# Mutations in an antibody Fv against Sporocytophaga ferredoxin

Target, ferredoxin from Sporocytophaga: MVNQDELIEILSACSVVCKKCAAACLMENNFEKYSICARLNLDCAGITNITGELSVRGSAVLYKQLEVCIEICRLCAEECENHPEIPLCKSCAEICYRCQRDCESYNHQHSI

Starting Fv, numbered sequentially along each chain: VH: QVQLVQSGAEVKKPGASVKVSCKASGYIFRLASLHWVRQAPGQGLEWIGKIQNLDGNTHFNQKFEDRATLTVDRSTSTVYMELSSLRSEDTAVYYCAKQGSLYFDYWGQGTTVTVSS VL: DIQMTQSPSSLSASVGDRVTITCRTSGNTDGFLAWYQQKPGKAPKLLIYNAYLLKDAVPSRFSGSGSGTDYTLTISSLQPEDFATYYCQHYFGAPKTFGGGTKVEIK

All structures and binding outcomes here are computed predictions, not measurements.

## Round 1: VH K50N

Asparagine replaces VH Lys50, which forms salt bridges with target Glu78 and Glu81. The mutation is predicted to be very harmful, so the starting Fv remains the parent sequence. The complex can no longer be modelled reliably, plausibly because a short, neutral side chain cannot balance this acidic patch.

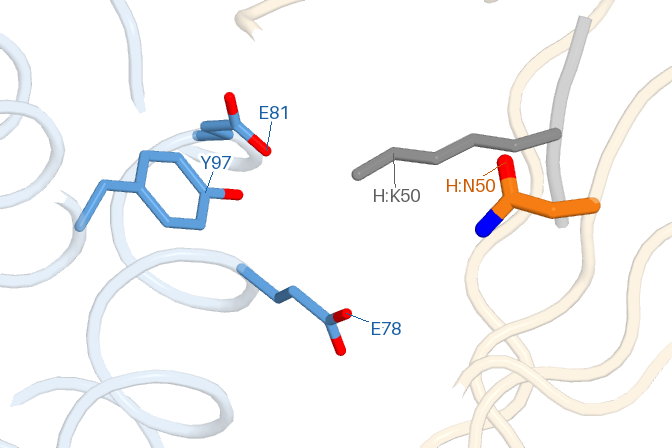
VH K50N, with the old side chain in gray, the new one in orange and target Glu78, Glu81 and Tyr97 in blue. In every panel, a dashed line is a polar contact in that particular model; the text follows the consensus of the predictions, so the two can differ.

## Round 2: VH S101V + VL L53W

VH Ser101, hydrogen-bonded to target Gln100 and Glu104, becomes valine, while VL Leu53, lying against target Ser105 and His108, becomes tryptophan. The pair is predicted to be strongly harmful and is discarded. The tryptophan bonds to target Ser105 and touches His108 and Gln109, but the valine makes no hydrogen bonds. Leaving those polar partners unsatisfied may be costly, although either mutation could be responsible.

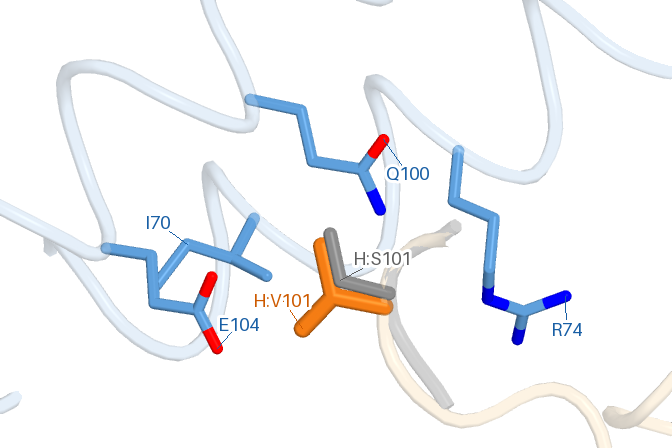
VH S101V with target Ile70, Arg74, Gln100 and Glu104.

## Round 3: VH S33T + VL L53F

Threonine replaces VH Ser33, which hydrogen-bonds to target Glu78, and phenylalanine replaces VL Leu53 beside target Ser105 and His108. Predicted to be helpful together, both enter the parent sequence. The threonine keeps the bond, the ring extends the packing to target Met1 and Gln109, and VL Tyr49 gains a bond to target His108. Broader coverage of this helix may explain the benefit, though neither mutation is tested alone.

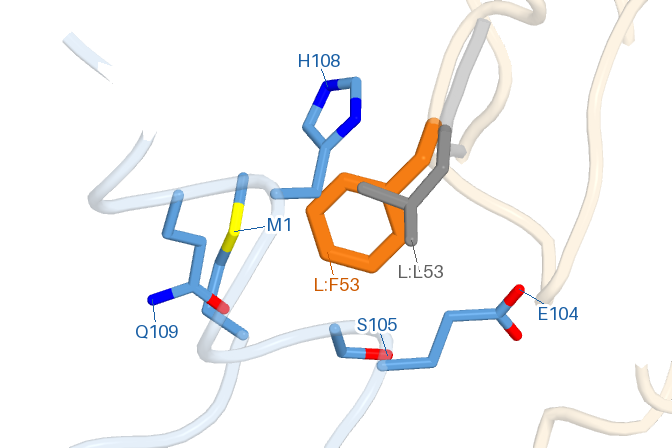
VL L53F with target Met1, Glu104, Ser105, His108 and Gln109.

## Round 4: VH Q52K+D55H

VH Gln52, which bonds to target Asn82 and the Glu78 backbone, becomes lysine. VH Asp55, close to the like-charged target Glu79, becomes histidine. This combination is predicted to be very harmful and is dropped. The lysine keeps both bonds and adds a salt bridge to target Glu81, and the histidine reaches target Ile36. However, VH His59 loses target Glu81 and Asn82, suggesting that the larger residues disturb their neighbours.

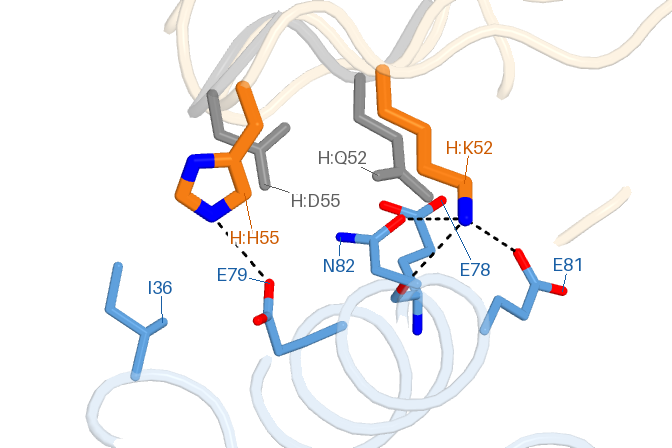
VH Q52K+D55H with target Ile36, Glu78, Glu79, Glu81 and Asn82.

## Round 5: VL F53Y

A hydroxyl is added to VL Phe53, which rests on target Met1, Ser105, His108 and Gln109. The change is predicted to be harmless but offers no gain, so phenylalanine stays. The tyrosine hydrogen-bonds to target Gln109 and gives up Met1, perhaps an even trade.

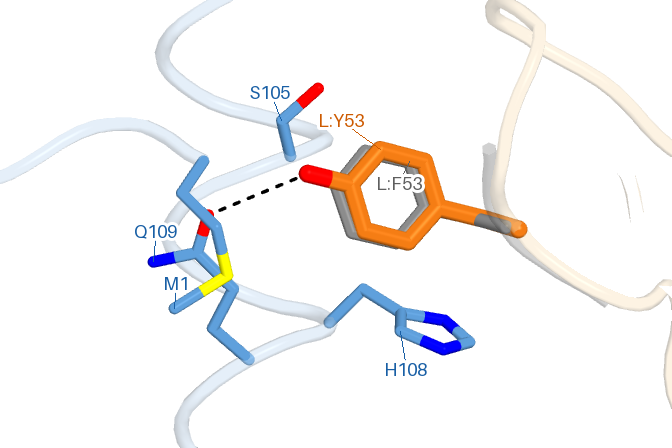
VL F53Y with target Met1, Ser105, His108 and Gln109.

## Round 6: VH D55Y

Tyrosine replaces VH Asp55 near target Glu79. Predicted to be severely harmful, it is not retained. The ring reaches target Ile36, while VH Gln52 loses both hydrogen bonds and VH His59 its packing against target Glu81. Bulk here appears to cost more than removing the charge repulsion gains.

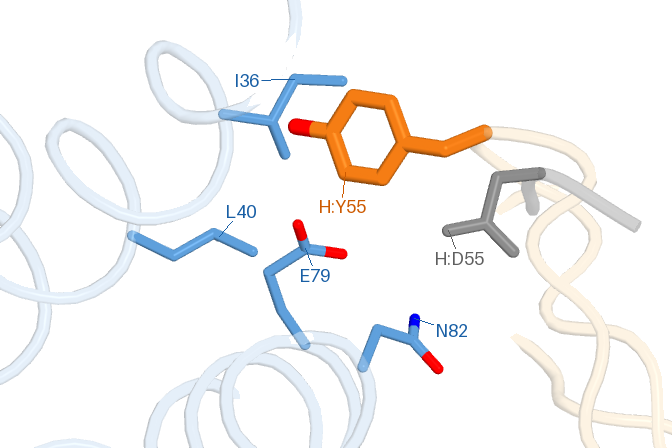
VH D55Y with target Ile36, Leu40, Glu79 and Asn82.

## Round 7: VL D30E+P95T

VL Asp30, salt-bridged to target Arg98 and Arg101, becomes glutamate, and VL Pro95, which has no lasting target contact, becomes threonine. The pair is predicted to be helpful and joins the parent sequence. The glutamate preserves both bridges, and the threonine stays off the target. Target Glu81 gains a bond from VH Gln52 and packing from VL Ala94. Removing the proline may let its loop settle, but the longer acidic side chain could also contribute.

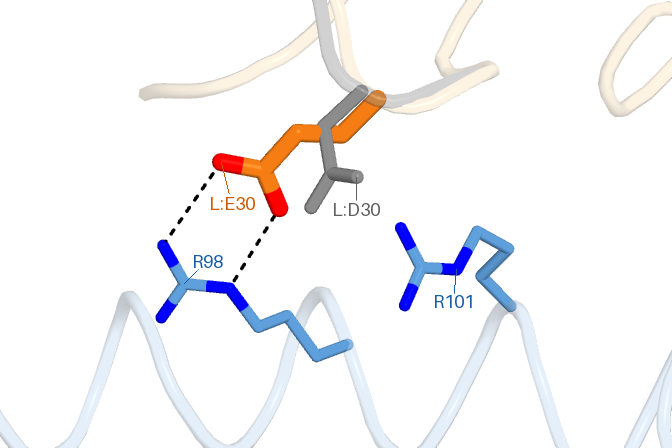
VL D30E with target Arg98 and Arg101.

## Round 8: VH S101I

Isoleucine replaces VH Ser101, whose backbone and side chain both bond to target Gln100. This is predicted to be harmful, and serine stays. The isoleucine lies against target Ile70, Gln100 and Glu104 without either bond, so nonpolar contact seems a poor substitute for the serine's polar fit.

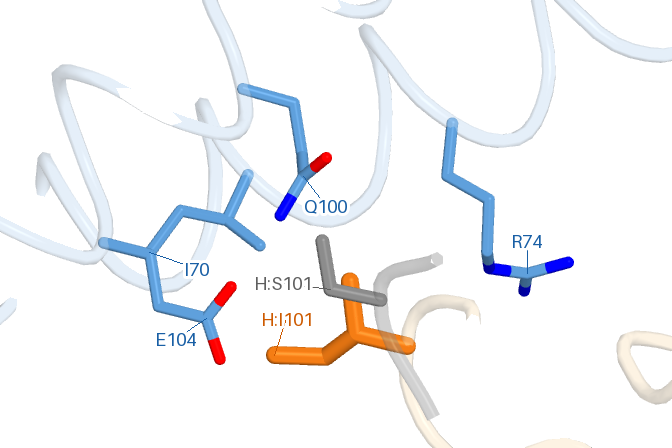
VH S101I with target Ile70, Arg74, Gln100 and Glu104.

## Round 9: VL F53T+G93W

VL Phe53, covering target Met1, Ser105, His108 and Gln109, becomes threonine. VL Gly93, which grazes target Glu81 and Tyr97, becomes tryptophan. The mutations are predicted to be harmful together and are set aside. The tryptophan reaches target Lys90 and Glu94, but the threonine retains only His108, and VL Glu30 loses its bridge to target Arg101. These losses probably outweigh the new packing.

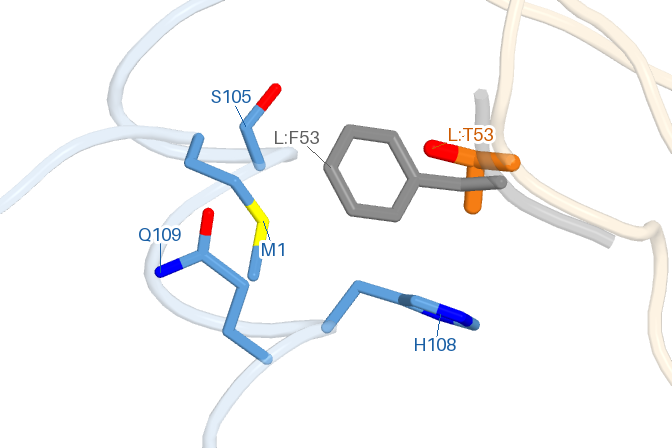
VL F53T with target Met1, Ser105, His108 and Gln109.

## Round 10: VH Q52R+S101T

Arginine replaces VH Gln52, now bonded to target Glu78, Glu81 and Asn82, and threonine replaces VH Ser101 at target Gln100. Predicted to be very harmful, the pair is discarded. The arginine shifts to target Glu79 and the Leu75 backbone, and VH His59 loses its bond to target Asn82. The threonine keeps the backbone bond but directs its hydroxyl to target Glu104. Either rearrangement could account for the decline.

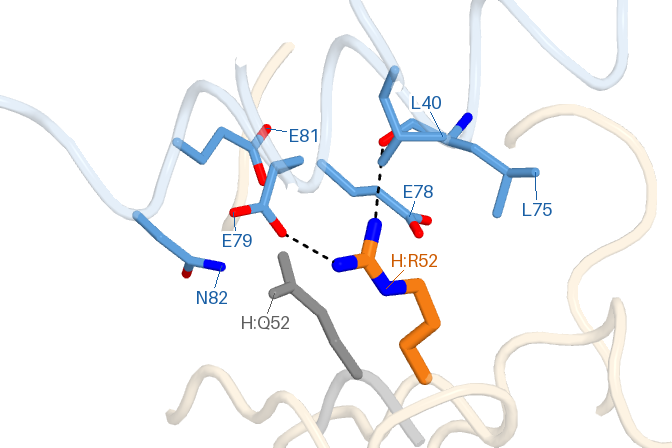
VH Q52R with target Leu40, Leu75, Glu78, Glu79, Glu81 and Asn82.

## Round 11: VH G100D + VL F92M

VH Gly100, just brushing target Arg74, becomes aspartate, and VL Phe92, set against target Glu94, Tyr97 and Arg98, becomes methionine. The parent sequence stands, as the change is predicted to be harmful. The aspartate finds no stable partner, the methionine only skims target Arg98, and VH Ser101 loses its backbone bond. Lost aromatic packing and a disturbed VH loop are both plausible causes.

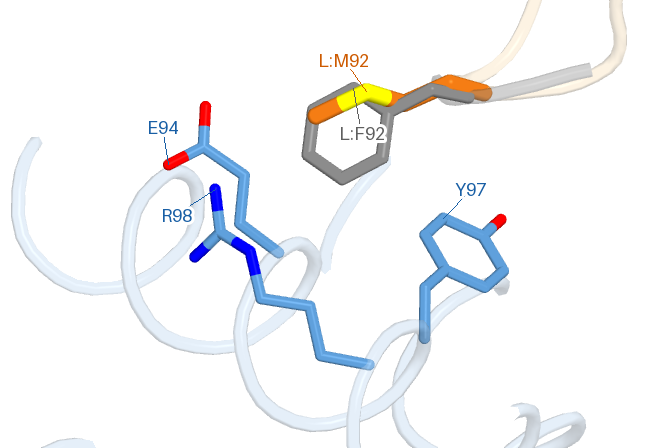
VL F92M with target Glu94, Tyr97 and Arg98.

## Round 12: VH L102N + VL F32W

Asparagine replaces VH Leu102 on target Tyr97 and Gln100, and tryptophan replaces VL Phe32 on target Tyr97, Arg98 and Arg101. Together they are predicted to be harmful, and neither is kept. The new residues touch the same partners, with asparagine bonding to target Gln100, but VL Glu30 loses its bridge to target Arg101. The larger ring may crowd that arginine, or target Tyr97 may prefer a nonpolar neighbour.

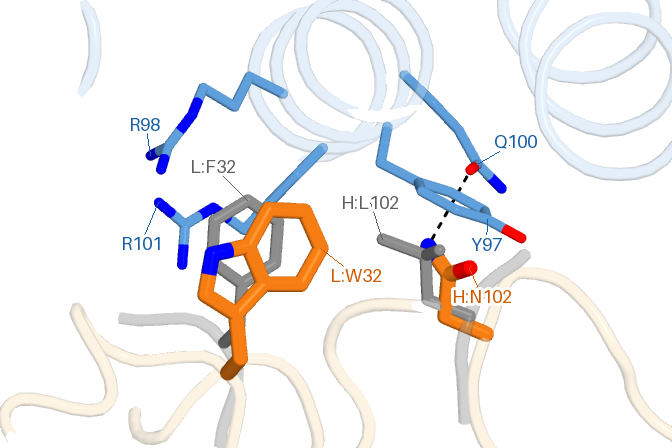
VH L102N + VL F32W with target Tyr97, Arg98, Gln100 and Arg101.

## Round 13: VH Y103D + VL G93V

VH Tyr103, which rests on and bonds to target Glu104, becomes aspartate. VL Gly93, lightly touching target Glu81 and Tyr97, becomes valine. This pair is predicted to be harmful and is dropped. The valine adds little, the aspartate holds no contact, and VH Ser101 and Leu102 each lose a contact with target Gln100. A short acid probably suits the acidic target Glu104 poorly, though its effect is not isolated.

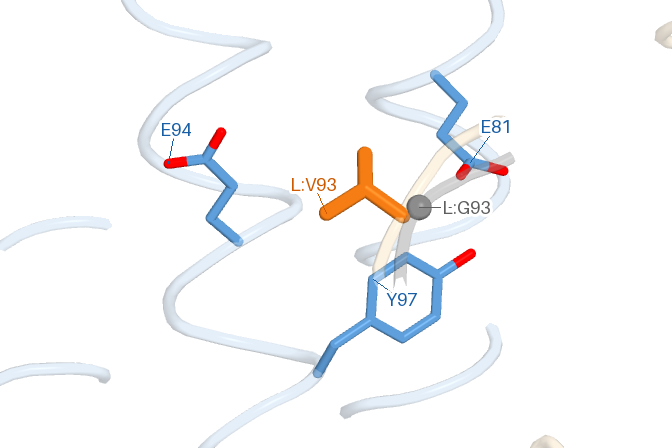
VL G93V with target Glu81, Glu94 and Tyr97.

## Round 14: VH Q52L + VL F92Y

Leucine replaces VH Gln52, the partner of target Glu78, Glu81 and Asn82, and tyrosine replaces VL Phe92 on target Glu94, Tyr97 and Arg98. Predicted to be strongly harmful, the combination goes no further. The leucine merely touches target Glu78, and the tyrosine exchanges packing for a bond to target Arg98. Both the missing amide bonds and the lost packing may matter.

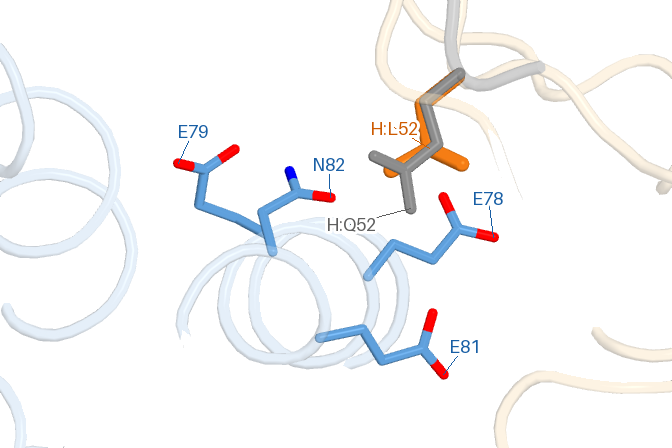
VH Q52L with target Glu78, Glu79, Glu81 and Asn82.

## Round 15: VH N57A + VL F92R

VH Asn57, against target Asn82, becomes alanine, and VL Phe92, on target Glu94, Tyr97 and Arg98, becomes arginine. The pair is predicted to be harmful and is not adopted. The alanine scarcely reaches target Asn82, and the arginine puts a positive charge beside target Arg98. Repulsion and reduced packing are the likely costs.

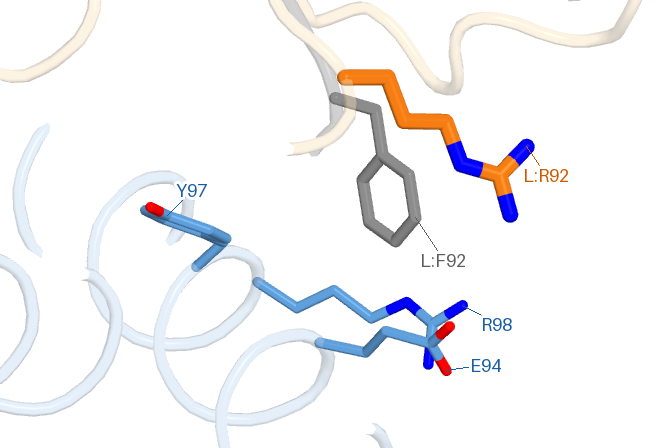
VL F92R with target Glu94, Tyr97 and Arg98.

## Round 16: VH Q52L + VL Y52D

VH Gln52, bonded to target Glu78, Glu81 and Asn82, becomes leucine, while VL Tyr52, now without a persistent target contact, becomes aspartate. The change is predicted to be very harmful, leaving the parent sequence as it is. The leucine touches only target Glu78, and the aspartate has no partner. VL Glu30 also loses its bridge to target Arg101. Two large declines sharing VH Q52L implicate the lost glutamine bonds without proving their role.

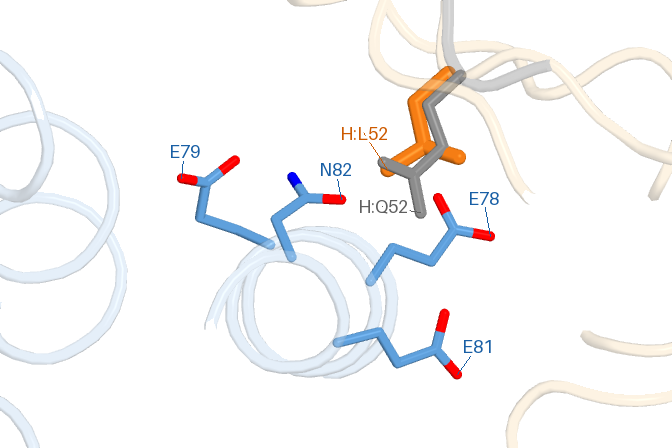
VH Q52L with target Glu78, Glu79, Glu81 and Asn82.

## Round 17: VH D55S

Serine replaces VH Asp55 next to the acidic target Glu79. The mutation is predicted to be helpful and is kept. The serine makes only faint contact with target Glu79 and Asn82. It probably relieves the repulsion without the bulk of histidine or tyrosine.

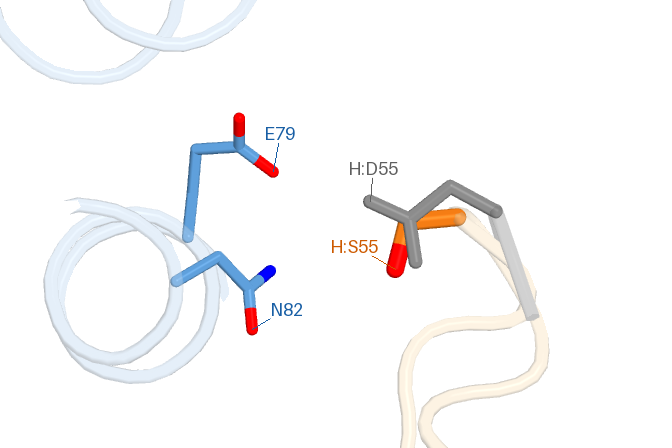
VH D55S with target Glu79 and Asn82.

## VH S33T+D55S + VL D30E+L53F+P95T

The best design combines the mutations from rounds 3, 7 and 17. Its interface is modelled with confidence, and it is predicted to bind far better than the starting Fv.

Final sequence: VH: QVQLVQSGAEVKKPGASVKVSCKASGYIFRLATLHWVRQAPGQGLEWIGKIQNLSGNTHFNQKFEDRATLTVDRSTSTVYMELSSLRSEDTAVYYCAKQGSLYFDYWGQGTTVTVSS VL: DIQMTQSPSSLSASVGDRVTITCRTSGNTEGFLAWYQQKPGKAPKLLIYNAYFLKDAVPSRFSGSGSGTDYTLTISSLQPEDFATYYCQHYFGATKTFGGGTKVEIK

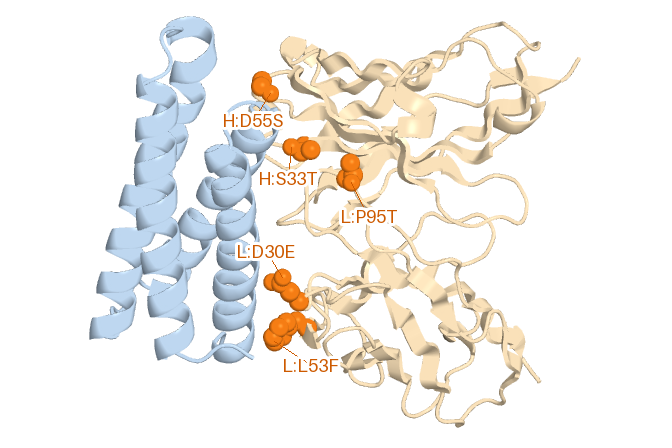
The final complex, with the target in pale blue, the Fv in pale orange and the mutated side chains as orange spheres.

Around target Glu78, Glu81 and Asn82, the predictions favor a positive charge at VH Lys50 and hydrogen bonding from VH Thr33, Gln52, His59 and Gln99. VH position 55 does best when small and neutral. At target Gln100 and Glu104, the favored side chains are the hydroxyl-bearing VH Ser101 and Tyr103.

Around target Tyr97, Arg98 and Arg101, the predictions favor an acid at VL position 30 alongside nonpolar packing from VL Phe32, VL Phe92 and VH Leu102. Phenylalanine or tyrosine at VL position 53 suits the surface near target His108.

Single mutations argue against asparagine at VH 50, a bulky ring at VH 55 and a nonpolar residue at VH 101. With less certainty, paired mutations argue against replacing VH Gln52 or VL Phe92, or placing like charges near target Arg98 or Glu104. Overall, the predictions favor modest changes that preserve the central hydrogen bonds and salt bridges.